Student: The target is a RelE/StbE family mRNA interferase toxin from Candidatus Uhrbacteria: MYVIVPSKRFRRQVKQLRKADSKLLDQLNGAIETLRLGKTLPRQNNDHSLMGSMRKFRECHIAPDWLLIYRKDEKVLLLELTATGTHTKLFD

The starting binder is an antibody Fv: VH: QVQLKESGPGLVAPSQSLSITCTVSGFSLTNVHIHWVRQPPGKGLEWLGMMVADRNEQYNSALKSRLSISKDNSKSQVFLKMNSLQTDDTAMYYCASTINLLEEYKVYWGQGTSVTVSS VL: DIVMTQSPSSLAMSVGQKVTMNCKSSQSLHKNVKGKYYLAWYQQKPGQSPKLLIYFASTRESGVPDRFIGSGSGTDFTLTISSVEAEDLADYFCQQYDKVPYTFGGGTKVEIK

Predicted complex (target, then binder):
């Protein structure tokens, strides 16, 4: 069981997603709830660690080109929600 | 429009197995959490278990040895199996879906299906 | 498991009276990003499926009349119907959704006399 800690960036991105695609938002929130419960995401989400300086973060695919970037702190059970969006918006 | 509908056998003999299907329409099951809940006649609600992603089943600890939950994403169906039924398993059986947004919570209930365990 | 205890088990009220029912969890519940607890209240009318009334302890679901008021913190939660109506004849259940298993309270039956 994790305590969710969303970034300011993440909160803004969720507000934008809610207006644009409520079904995708439902999928994003389902994935977040799975992570909050300390459970493994479905294989379709392709959950994995990022590379290099970002290797403490994970990314998963809510849709083919829609990502959730997050970090778990298992010692204190924190789920940090860093960002959500397309590859272009998150990495450019 | 999200809708859930349970389909079950109605009457089951003691010691037999129960199988109930929950058919979901209105969204994909890929990150949806489906719960099973039962209610004996005139009594309260009892949470039975949930499917959390394809491989994260969670069960009521008192009933865990008798329960199995599975799903078929292509058919939008979630299944409950309960073994070794006894008369006190007589209840209305519901499926429900939950979506936990950061500041909102959505819950959709099926109509329920009645199961009577009798010889 | 988190045990949810509701009281009273039943009550009968006249139209226009205030109804208060309580729900107590065996351990303190966690809070969401707005400081609200993972607790829901359901209304179940005879012969019907449960209906979500209140979520995050104090937030009314869309379409739920203002007379339904959720409150409380930590382990102690309250559902109040400020002025009960005949259509409020139902069983009311609390449920925590903080930690699996998502346990329900035993319910409060509200009758209108």
């Amino acid at each position: 069981m994790y305590v969710i800690v969303p970034s300011k960036r993440f909160r803004r991105q969720v507000k934008q997603l809610r207006k644009a695609d409520s079904k995708l938002l439902d999928q994003l929130n389902g994935a977040i709830e799975t992570l909050r419960l300390g459970k493994t995401l479905p294989r379709q989400n392709n959950d994995h660690s990022l590379m290099g300086s970002m290797r403490k973060f994970r990314e998963c695919h809510i849709a083919p080109d829609w990502l959730l970037i997050y970090r778990k702190d298992e010692k204190v059970l924190l789920l940090e929600l860093t960002a959500t969006g397309t590859h272009t918006k998150l990495f450019d | 429009q999200v809708q859930l509908k349970e389909s079950g056998p109605g009457l089951v003999a003691p010691s037999q197995s129960l199988s109930i299907t929950c058919t979901v329409s209105g969204f994909s099951l890929t990150n949806v959490h489906i719960h099973w809940v039962r209610q004996p006649p005139g009594k309260g609600l009892e949470w039975l278990g949930m499917m959390v992603a394809d491989r994260n089943e969670q069960y009521n600890s008192a009933l865990k040895s008798r329960l199995s939950i599975s799903k078929d994403n292509s058919k939008s169906q979630v299944f409950l199996k309960m073994n070794s039924l006894q008369t006190d398993d007589t209840a209305m059986y519901y499926c429900a879906s939950t979506i936990n947004l950061l500041e909102e919570y959505k819950v959709y209930w099926g109509q329920g299906t009645s199961v009577t365990v009798s010889s | 498991d988190i045990v949810m205890t509701q009281s009273p088990s039943s009550l009968a009220m006249s139209v226009g009276q205030k109804v208060t029912m309580n729900c107590k969890s065996s351990q303190s519940l966690h809070k969401n990003v707005k400081g609200k607890y993972y607790l829901a209240w359901y209304q179940q009318k005879p012969g019907q499926s449960p209906k979500l009334l209140i979520y995050f302890a104090s937030t009314r679901e869309s379409g739920v009349p203002d007379r339904f008021i959720g409150s409380g913190s930590g382990t102690d939660f309250t559902l109040t119907i400020s002025s009960v109506e005949a259509e409020d004849l139902a069983d009311y259940f609390c449920q925590q959704y903080d930690k699996v298993p998502y346990t329900f309270g035993g319910g409060t039956k509200v009758e209108i006399k």

Where do they meet?

Tutor: Mainly along the target's Asp26–Leu37 helix and the following Lys39–Pro42 loop, with further contacts near its N-terminus. H: and L: mark the binder's heavy and light chains, each numbered sequentially; unprefixed residues are the target's. Every structure and binding outcome here is computed, and none is measured.

Student: H:Ala53 rests on Pro42, L:Val33 on Ile4 and Pro6, and L:Tyr102 on Leu37 while hydrogen-bonding to Glu33. If I introduce H:Ala53→Tyr, L:Val33→Thr and L:Tyr102→Asn, does predicted binding go down?

Tutor: Yes, sharply. No reliable pose emerges, so there are no contacts to read, and no single substitution can be blamed.

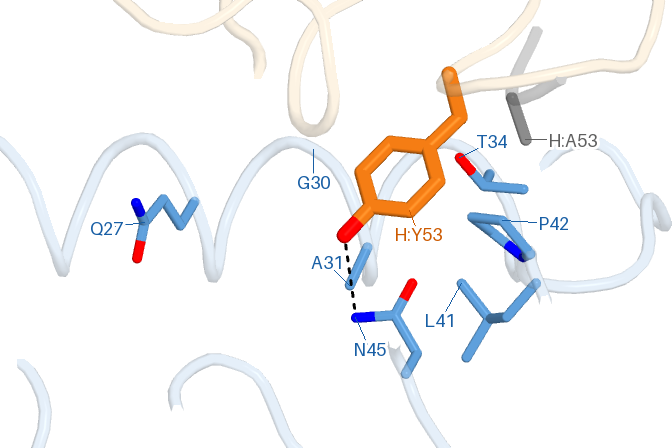
H:Ala53→Tyr near Thr34, Leu41 and Pro42, with the old side chain gray, the new one orange and target residues blue. Each close-up shows one of several predicted models, with close polar atoms joined by dashes; only those that persist from model to model count as bonds in the text.

Student: From the same starting contacts, how do H:Ala53→Asn and L:Tyr102→Gln affect recognition?

Tutor: Predicted recognition improves, making this the running best. H:Asn53 still meets Pro42, while L:Gln102 only grazes Glu33, Arg36 and Leu37. The tyrosine's hydrogen bond seems dispensable, but the contacts don't explain the gain or apportion it.

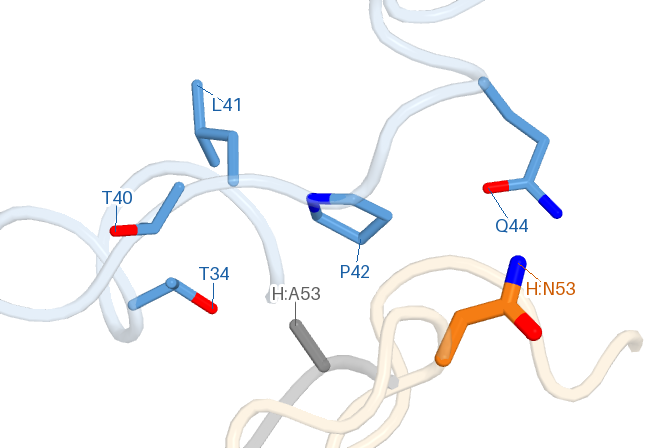
H:Ala53→Asn beside Thr40, Leu41 and Pro42.

Student: H:Gln58 lies against Lys39 and hydrogen-bonds to it. Is the H:Gln58→Trp variant a better binder than the running best?

Tutor: No, they're predicted to be on par, so glutamine stays. Tryptophan loses the bond but still lies against Lys39, and its broad ring may compensate.

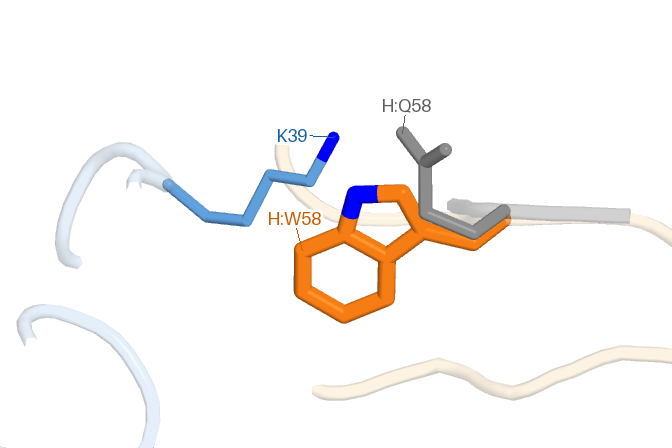
H:Gln58→Trp next to Lys39.

Student: L:Lys99 contacts Met1. How does L:Lys99→Ser change affinity?

Tutor: It raises predicted affinity, and we carry it forward. Serine merely brushes Met1 and Leu37. H:His33 gains packing against Gly30, though L:Asp98 loses its salt bridge to Arg36. Shedding a long, positive side chain may suit this lysine- and arginine-bearing surface.

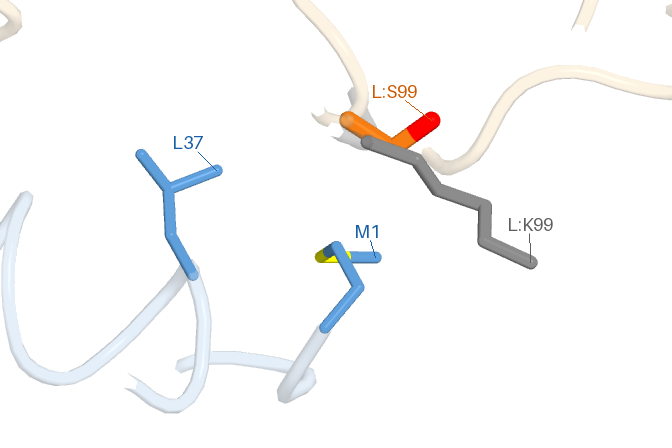
L:Lys99→Ser near Met1 and Leu37.

Student: H:Ile99 sits against Asp26. Can H:Ile99→Asn be regarded as beneficial for engagement?

Tutor: No, it is predicted to be detrimental. Asparagine instead contacts Asn29 and hydrogen-bonds to it. That bond may not repay the lost packing, since a polar group must give up water to form it.

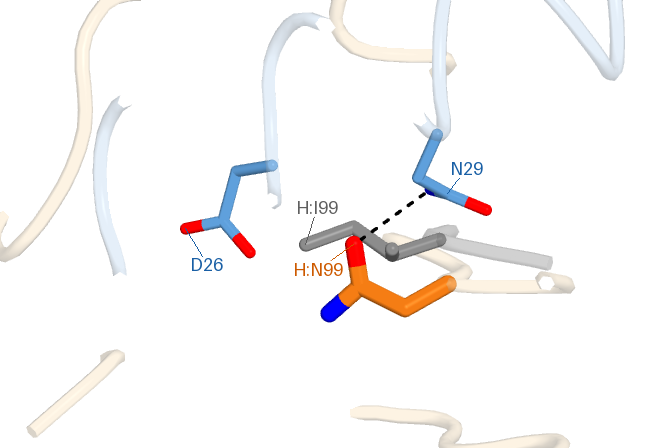
H:Ile99→Asn near Asp26 and Asn29.

Student: True or false: pairing H:Ile99→Asn at Asp26 with L:Val33→Tyr, where valine touches Ile4 and Pro6, would outperform the running best.

Tutor: False, it is predicted to underperform badly, with no dependable pose. H:Asn99 is already unfavorable alone, so this doesn't settle the tyrosine's own effect.

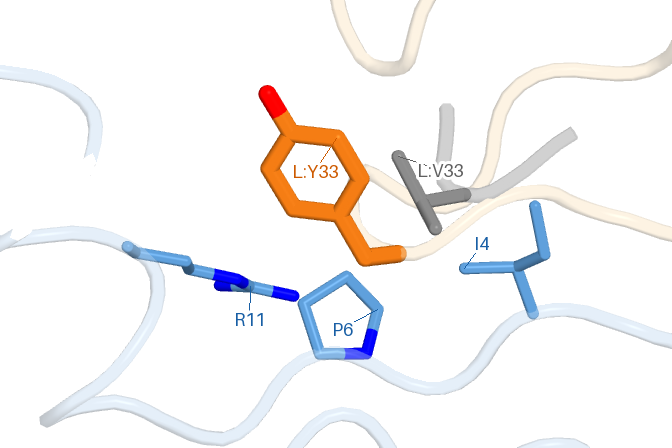
L:Val33→Tyr near Ile4, Pro6 and Arg11.

Student: H:His33 hydrogen-bonds to Thr34 and the Gly30 backbone, touching both and Glu33. H:Asn56 contacts Lys39 and Thr40, bonding to the latter's backbone, and H:Gln58 touches Lys39. With H:His33→Phe, H:Asn56→Asp and H:Gln58→Phe, does binding go down?

Tutor: Yes, predicted binding drops steeply, and the complex has no trustworthy arrangement. Changing so many polar partners together may be too disruptive, but their effects can't be separated here.

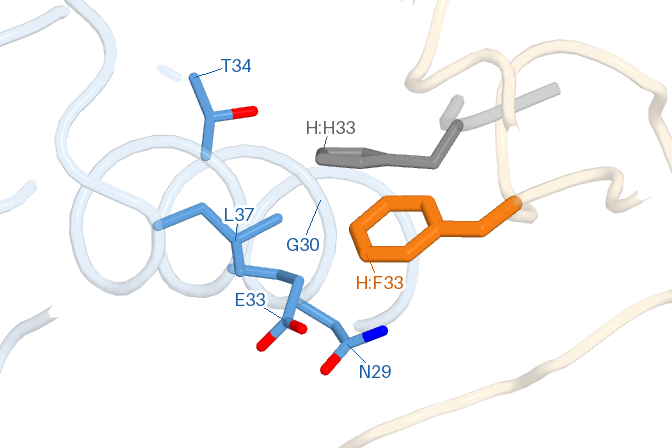
H:His33→Phe near Gly30, Glu33, Thr34 and Leu37.

Student: H:Asn100 presses against Glu33 and hydrogen-bonds to it. What does H:Asn100→Val do to recognition?

Tutor: Predicted recognition is essentially the same, so it isn't adopted. Valine keeps the Glu33 contact without the bond, suggesting that filling this space is enough.

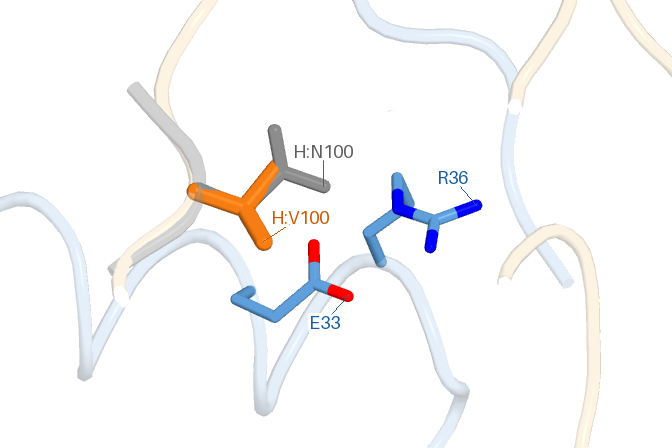
H:Asn100→Val near Glu33 and Arg36.

Student: H:His33 still bonds to Gly30 and Thr34, H:Asn100 to Glu33, and L:Val33 touches Ile4 and Pro6. Does combining H:His33→Phe, H:Asn100→Val and L:Val33→Tyr give a better binder?

Tutor: Yes, it's predicted to be better, and it becomes the running best. H:Phe33 covers Glu33, Thr34 and Leu37, H:Val100 meets Glu33, and L:Tyr33 lies against Pro6 and Arg11, although H:Glu103 loses its salt bridge to Arg11. The rings plausibly bury more nonpolar surface, but neither gets individual credit. Both also occur in variants that fare badly, so the accompanying substitutions matter.

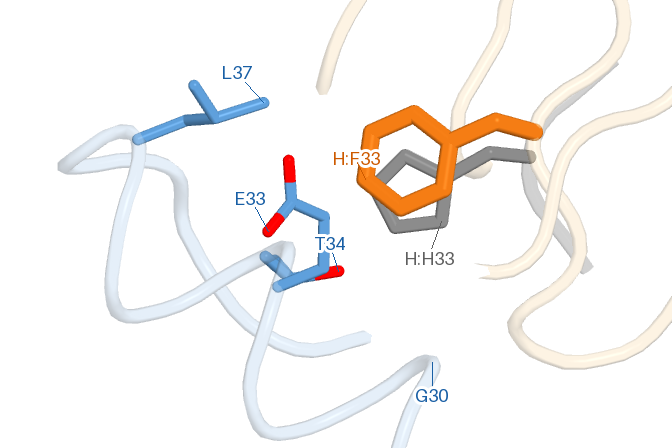
H:His33→Phe beside Glu33, Thr34 and Leu37.

Student: H:Asn56 touches Lys39 and hydrogen-bonds to the Thr40 backbone. How does H:Asn56→Asp alone change affinity?

Tutor: It lowers predicted affinity. Aspartate hardly reaches either residue. A negative charge near lysine sounds attractive, but no salt bridge appears, and a charged group is probably costlier to take out of water than a neutral amide.

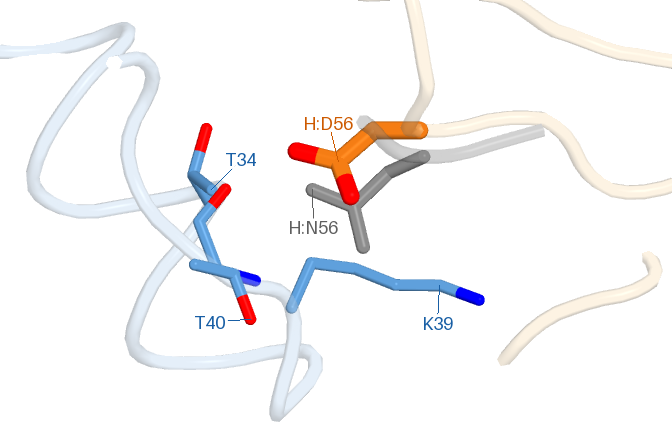
H:Asn56→Asp near Lys39 and Thr40.

Student: H:Gln58 now hydrogen-bonds to Lys39. Is H:Gln58→Phe beneficial?

Tutor: No, the prediction is unfavorable. The ring contacts Leu37 and Lys39 without that bond. H:Ile99 trades Asp26 for Asn29, and H:Lys106 loses its salt bridge to Asp26. Since tryptophan ties in an earlier background, this wider shift may matter more than the missing bond.

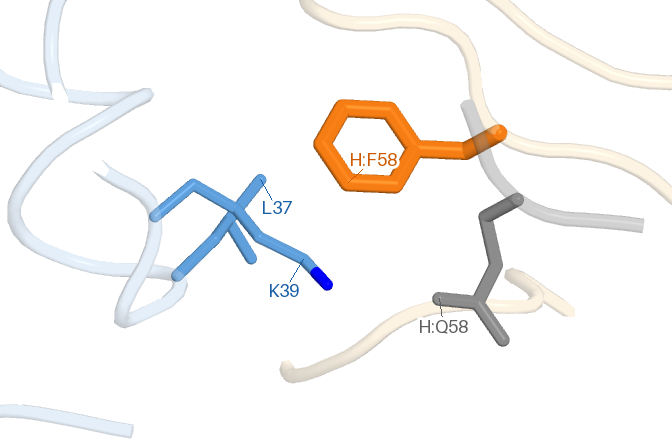
H:Gln58→Phe beside Leu37 and Lys39.

Student: H:Asn31 rests on Gly30. True or false: H:Asn31→Ser would outperform the running best.

Tutor: False, it is expected to underperform. Serine only skims Asp26 and Gln27, and H:Phe33 loses Leu37. Glycine leaves a hollow on a helix, which the longer asparagine probably fills better.

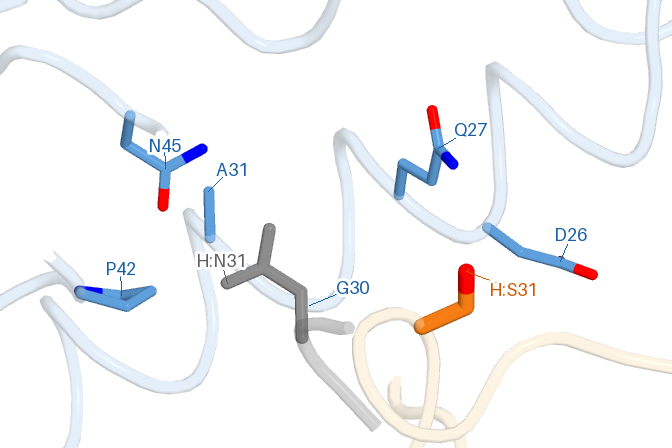
H:Asn31→Ser near Asp26, Gln27 and Gly30.

Student: With H:Asn56 at Lys39 and Thr40, and H:Ile99 on Asp26, does binding go down if I introduce H:Asn56→Asp and H:Ile99→Asn together?

Tutor: Yes, predicted binding drops. This time H:Asp56 keeps the Lys39 contact and the Thr40 backbone bond, while H:Asn99 bonds to the Asp26 backbone. The contacts don't explain the loss, though each substitution is also unfavorable alone.

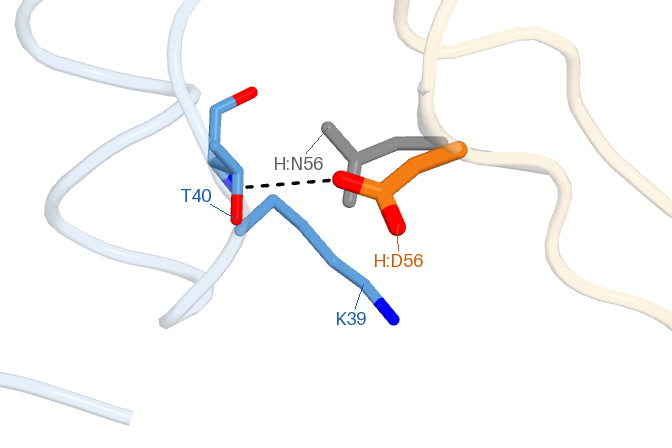
H:Asn56→Asp beside Lys39 and Thr40.

Student: L:Tyr33 lies against Pro6 and Arg11. What is the effect of L:Tyr33→Leu on recognition?

Tutor: Predicted recognition suffers greatly. Leucine contacts Val5 instead. H:Glu103 regains its salt bridge to Arg11, but L:Lys34 now sits near that arginine, positive beside positive. A flat ring likely suits proline and arginine better, and may keep the lysine away.

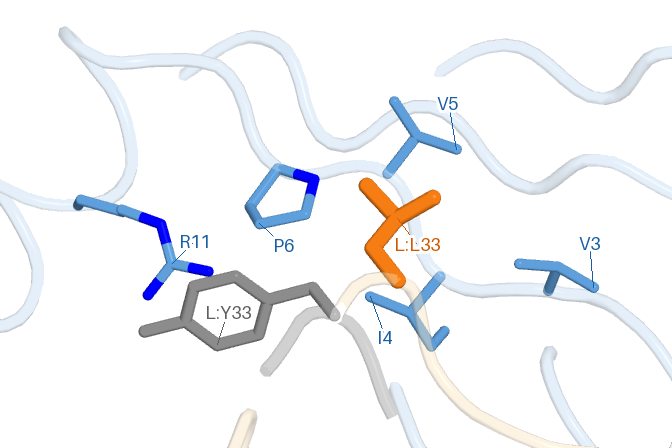
L:Tyr33→Leu near Val5, Pro6 and Arg11.

Student: H:Asn53 touches Pro42, and H:Ile99 touches Asp26. Is the variant with H:Asn53→Ala and H:Ile99→Val a better binder?

Tutor: No, it's predicted to be poorer. Alanine makes no consistent contact, and valine scarcely reaches Asp26. Both are shorter and may leave gaps, though either could be responsible.

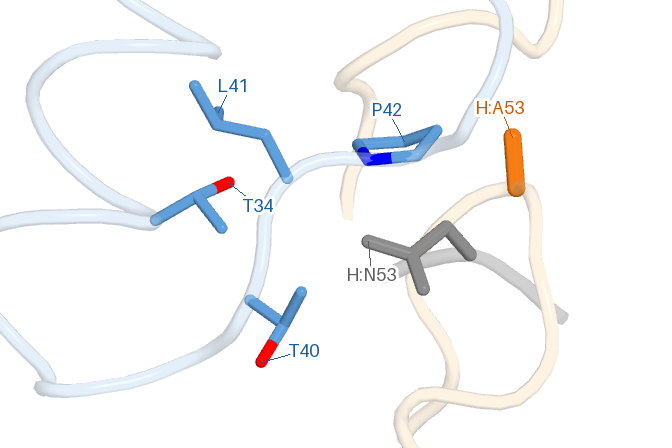
H:Asn53→Ala near Thr40, Leu41 and Pro42.

Student: H:Asn31 sits on Gly30, and H:Gln58 bonds to Lys39. How do H:Asn31→Ser and H:Gln58→Phe together change affinity?

Tutor: They lower predicted affinity greatly, more than either alone. Serine moves onto Asp26, and phenylalanine meets Leu37 and Lys39. H:Phe33 exchanges Leu37 for Gly30, while H:Ile99 and H:Lys106 both lose Asp26. The two disturbances appear to compound.

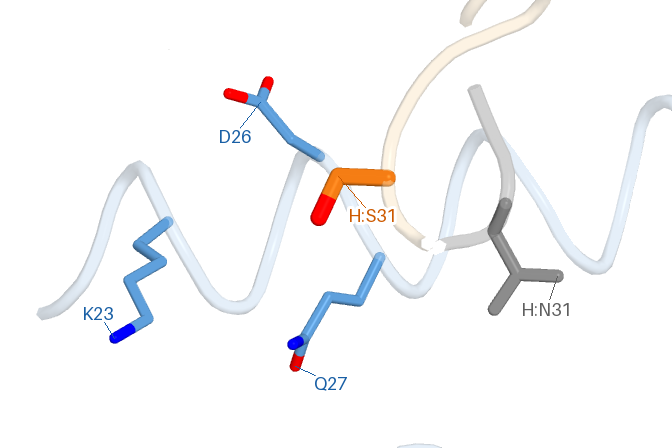
H:Asn31→Ser near Lys23, Asp26 and Gln27, with the old binder superimposed on the new pose.

Student: L:Tyr38 packs against Arg36. Can L:Tyr38→Trp be considered beneficial?

Tutor: No, it is computed to be detrimental. Tryptophan keeps the Arg36 contact, but L:Lys34 approaches Arg11 and the salt bridge from H:Lys106 to Asp26 disappears. The larger ring may nudge the binder into a poorer charge arrangement.

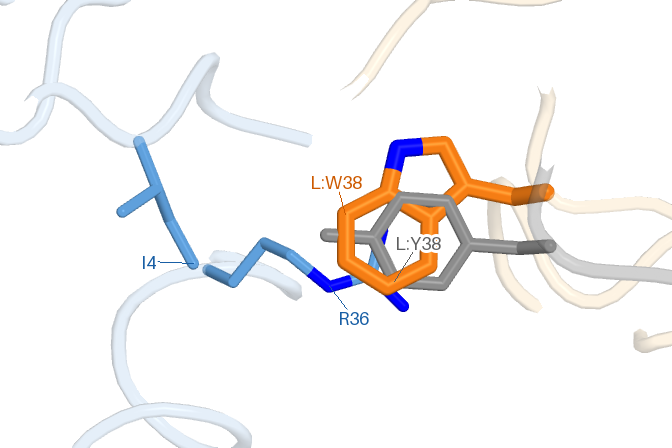
L:Tyr38→Trp near Ile4 and Arg36.

Student: Which design is best overall?

Tutor: The one carrying H:His33→Phe, H:Ala53→Asn, H:Asn100→Val, L:Val33→Tyr, L:Lys99→Ser and L:Tyr102→Gln. It is predicted to bind far better than the start, with a confidently modelled interface: VH: QVQLKESGPGLVAPSQSLSITCTVSGFSLTNVFIHWVRQPPGKGLEWLGMMVNDRNEQYNSALKSRLSISKDNSKSQVFLKMNSLQTDDTAMYYCASTIVLLEEYKVYWGQGTSVTVSS VL: DIVMTQSPSSLAMSVGQKVTMNCKSSQSLHKNYKGKYYLAWYQQKPGQSPKLLIYFASTRESGVPDRFIGSGSGTDFTLTISSVEAEDLADYFCQQYDSVPQTFGGGTKVEIK

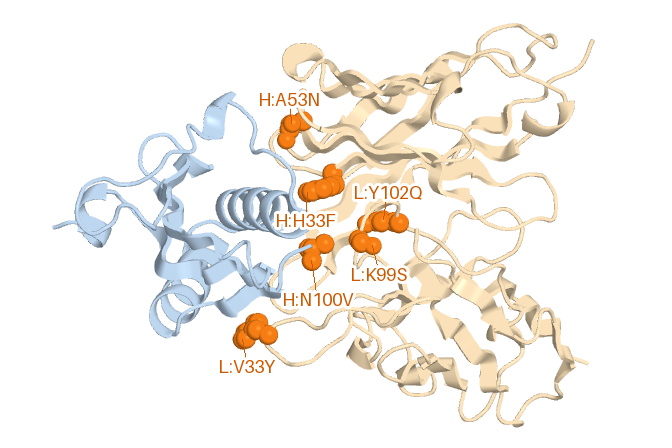
The whole final complex, with the target pale blue, the binder pale orange and side chains differing from the start as orange spheres.

Student: So what does this target want from a binder?

Tutor: The predictions favor close packing along the helix: H:Asn31 on Gly30, H:Ile99 on Asp26, and an aromatic H:Phe33 across Glu33, Thr34 and Leu37. That phenylalanine is supported only as part of a combination, and H:100 tolerates asparagine or valine. The best design also retains salt bridges from H:Lys106 to Asp26 and H:Glu104 to Arg18.

At the target's loop they favor neutral amides: H:Asn56 at the Thr40 backbone, H:Gln58 at Lys39 and, less certainly, H:Asn53 at Pro42. On the light chain they favor tyrosine at L:33 against Pro6 and Arg11, tyrosine at L:38 against Arg36, and small, uncharged serine at L:99.

They disfavor serine at H:31, aspartate at H:56, phenylalanine at H:58, asparagine at H:99, leucine at L:33 and tryptophan at L:38. Several of these coincide with losing the Asp26 salt bridge or bringing L:Lys34 near Arg11, so judge a substitution by its effect on the whole interface.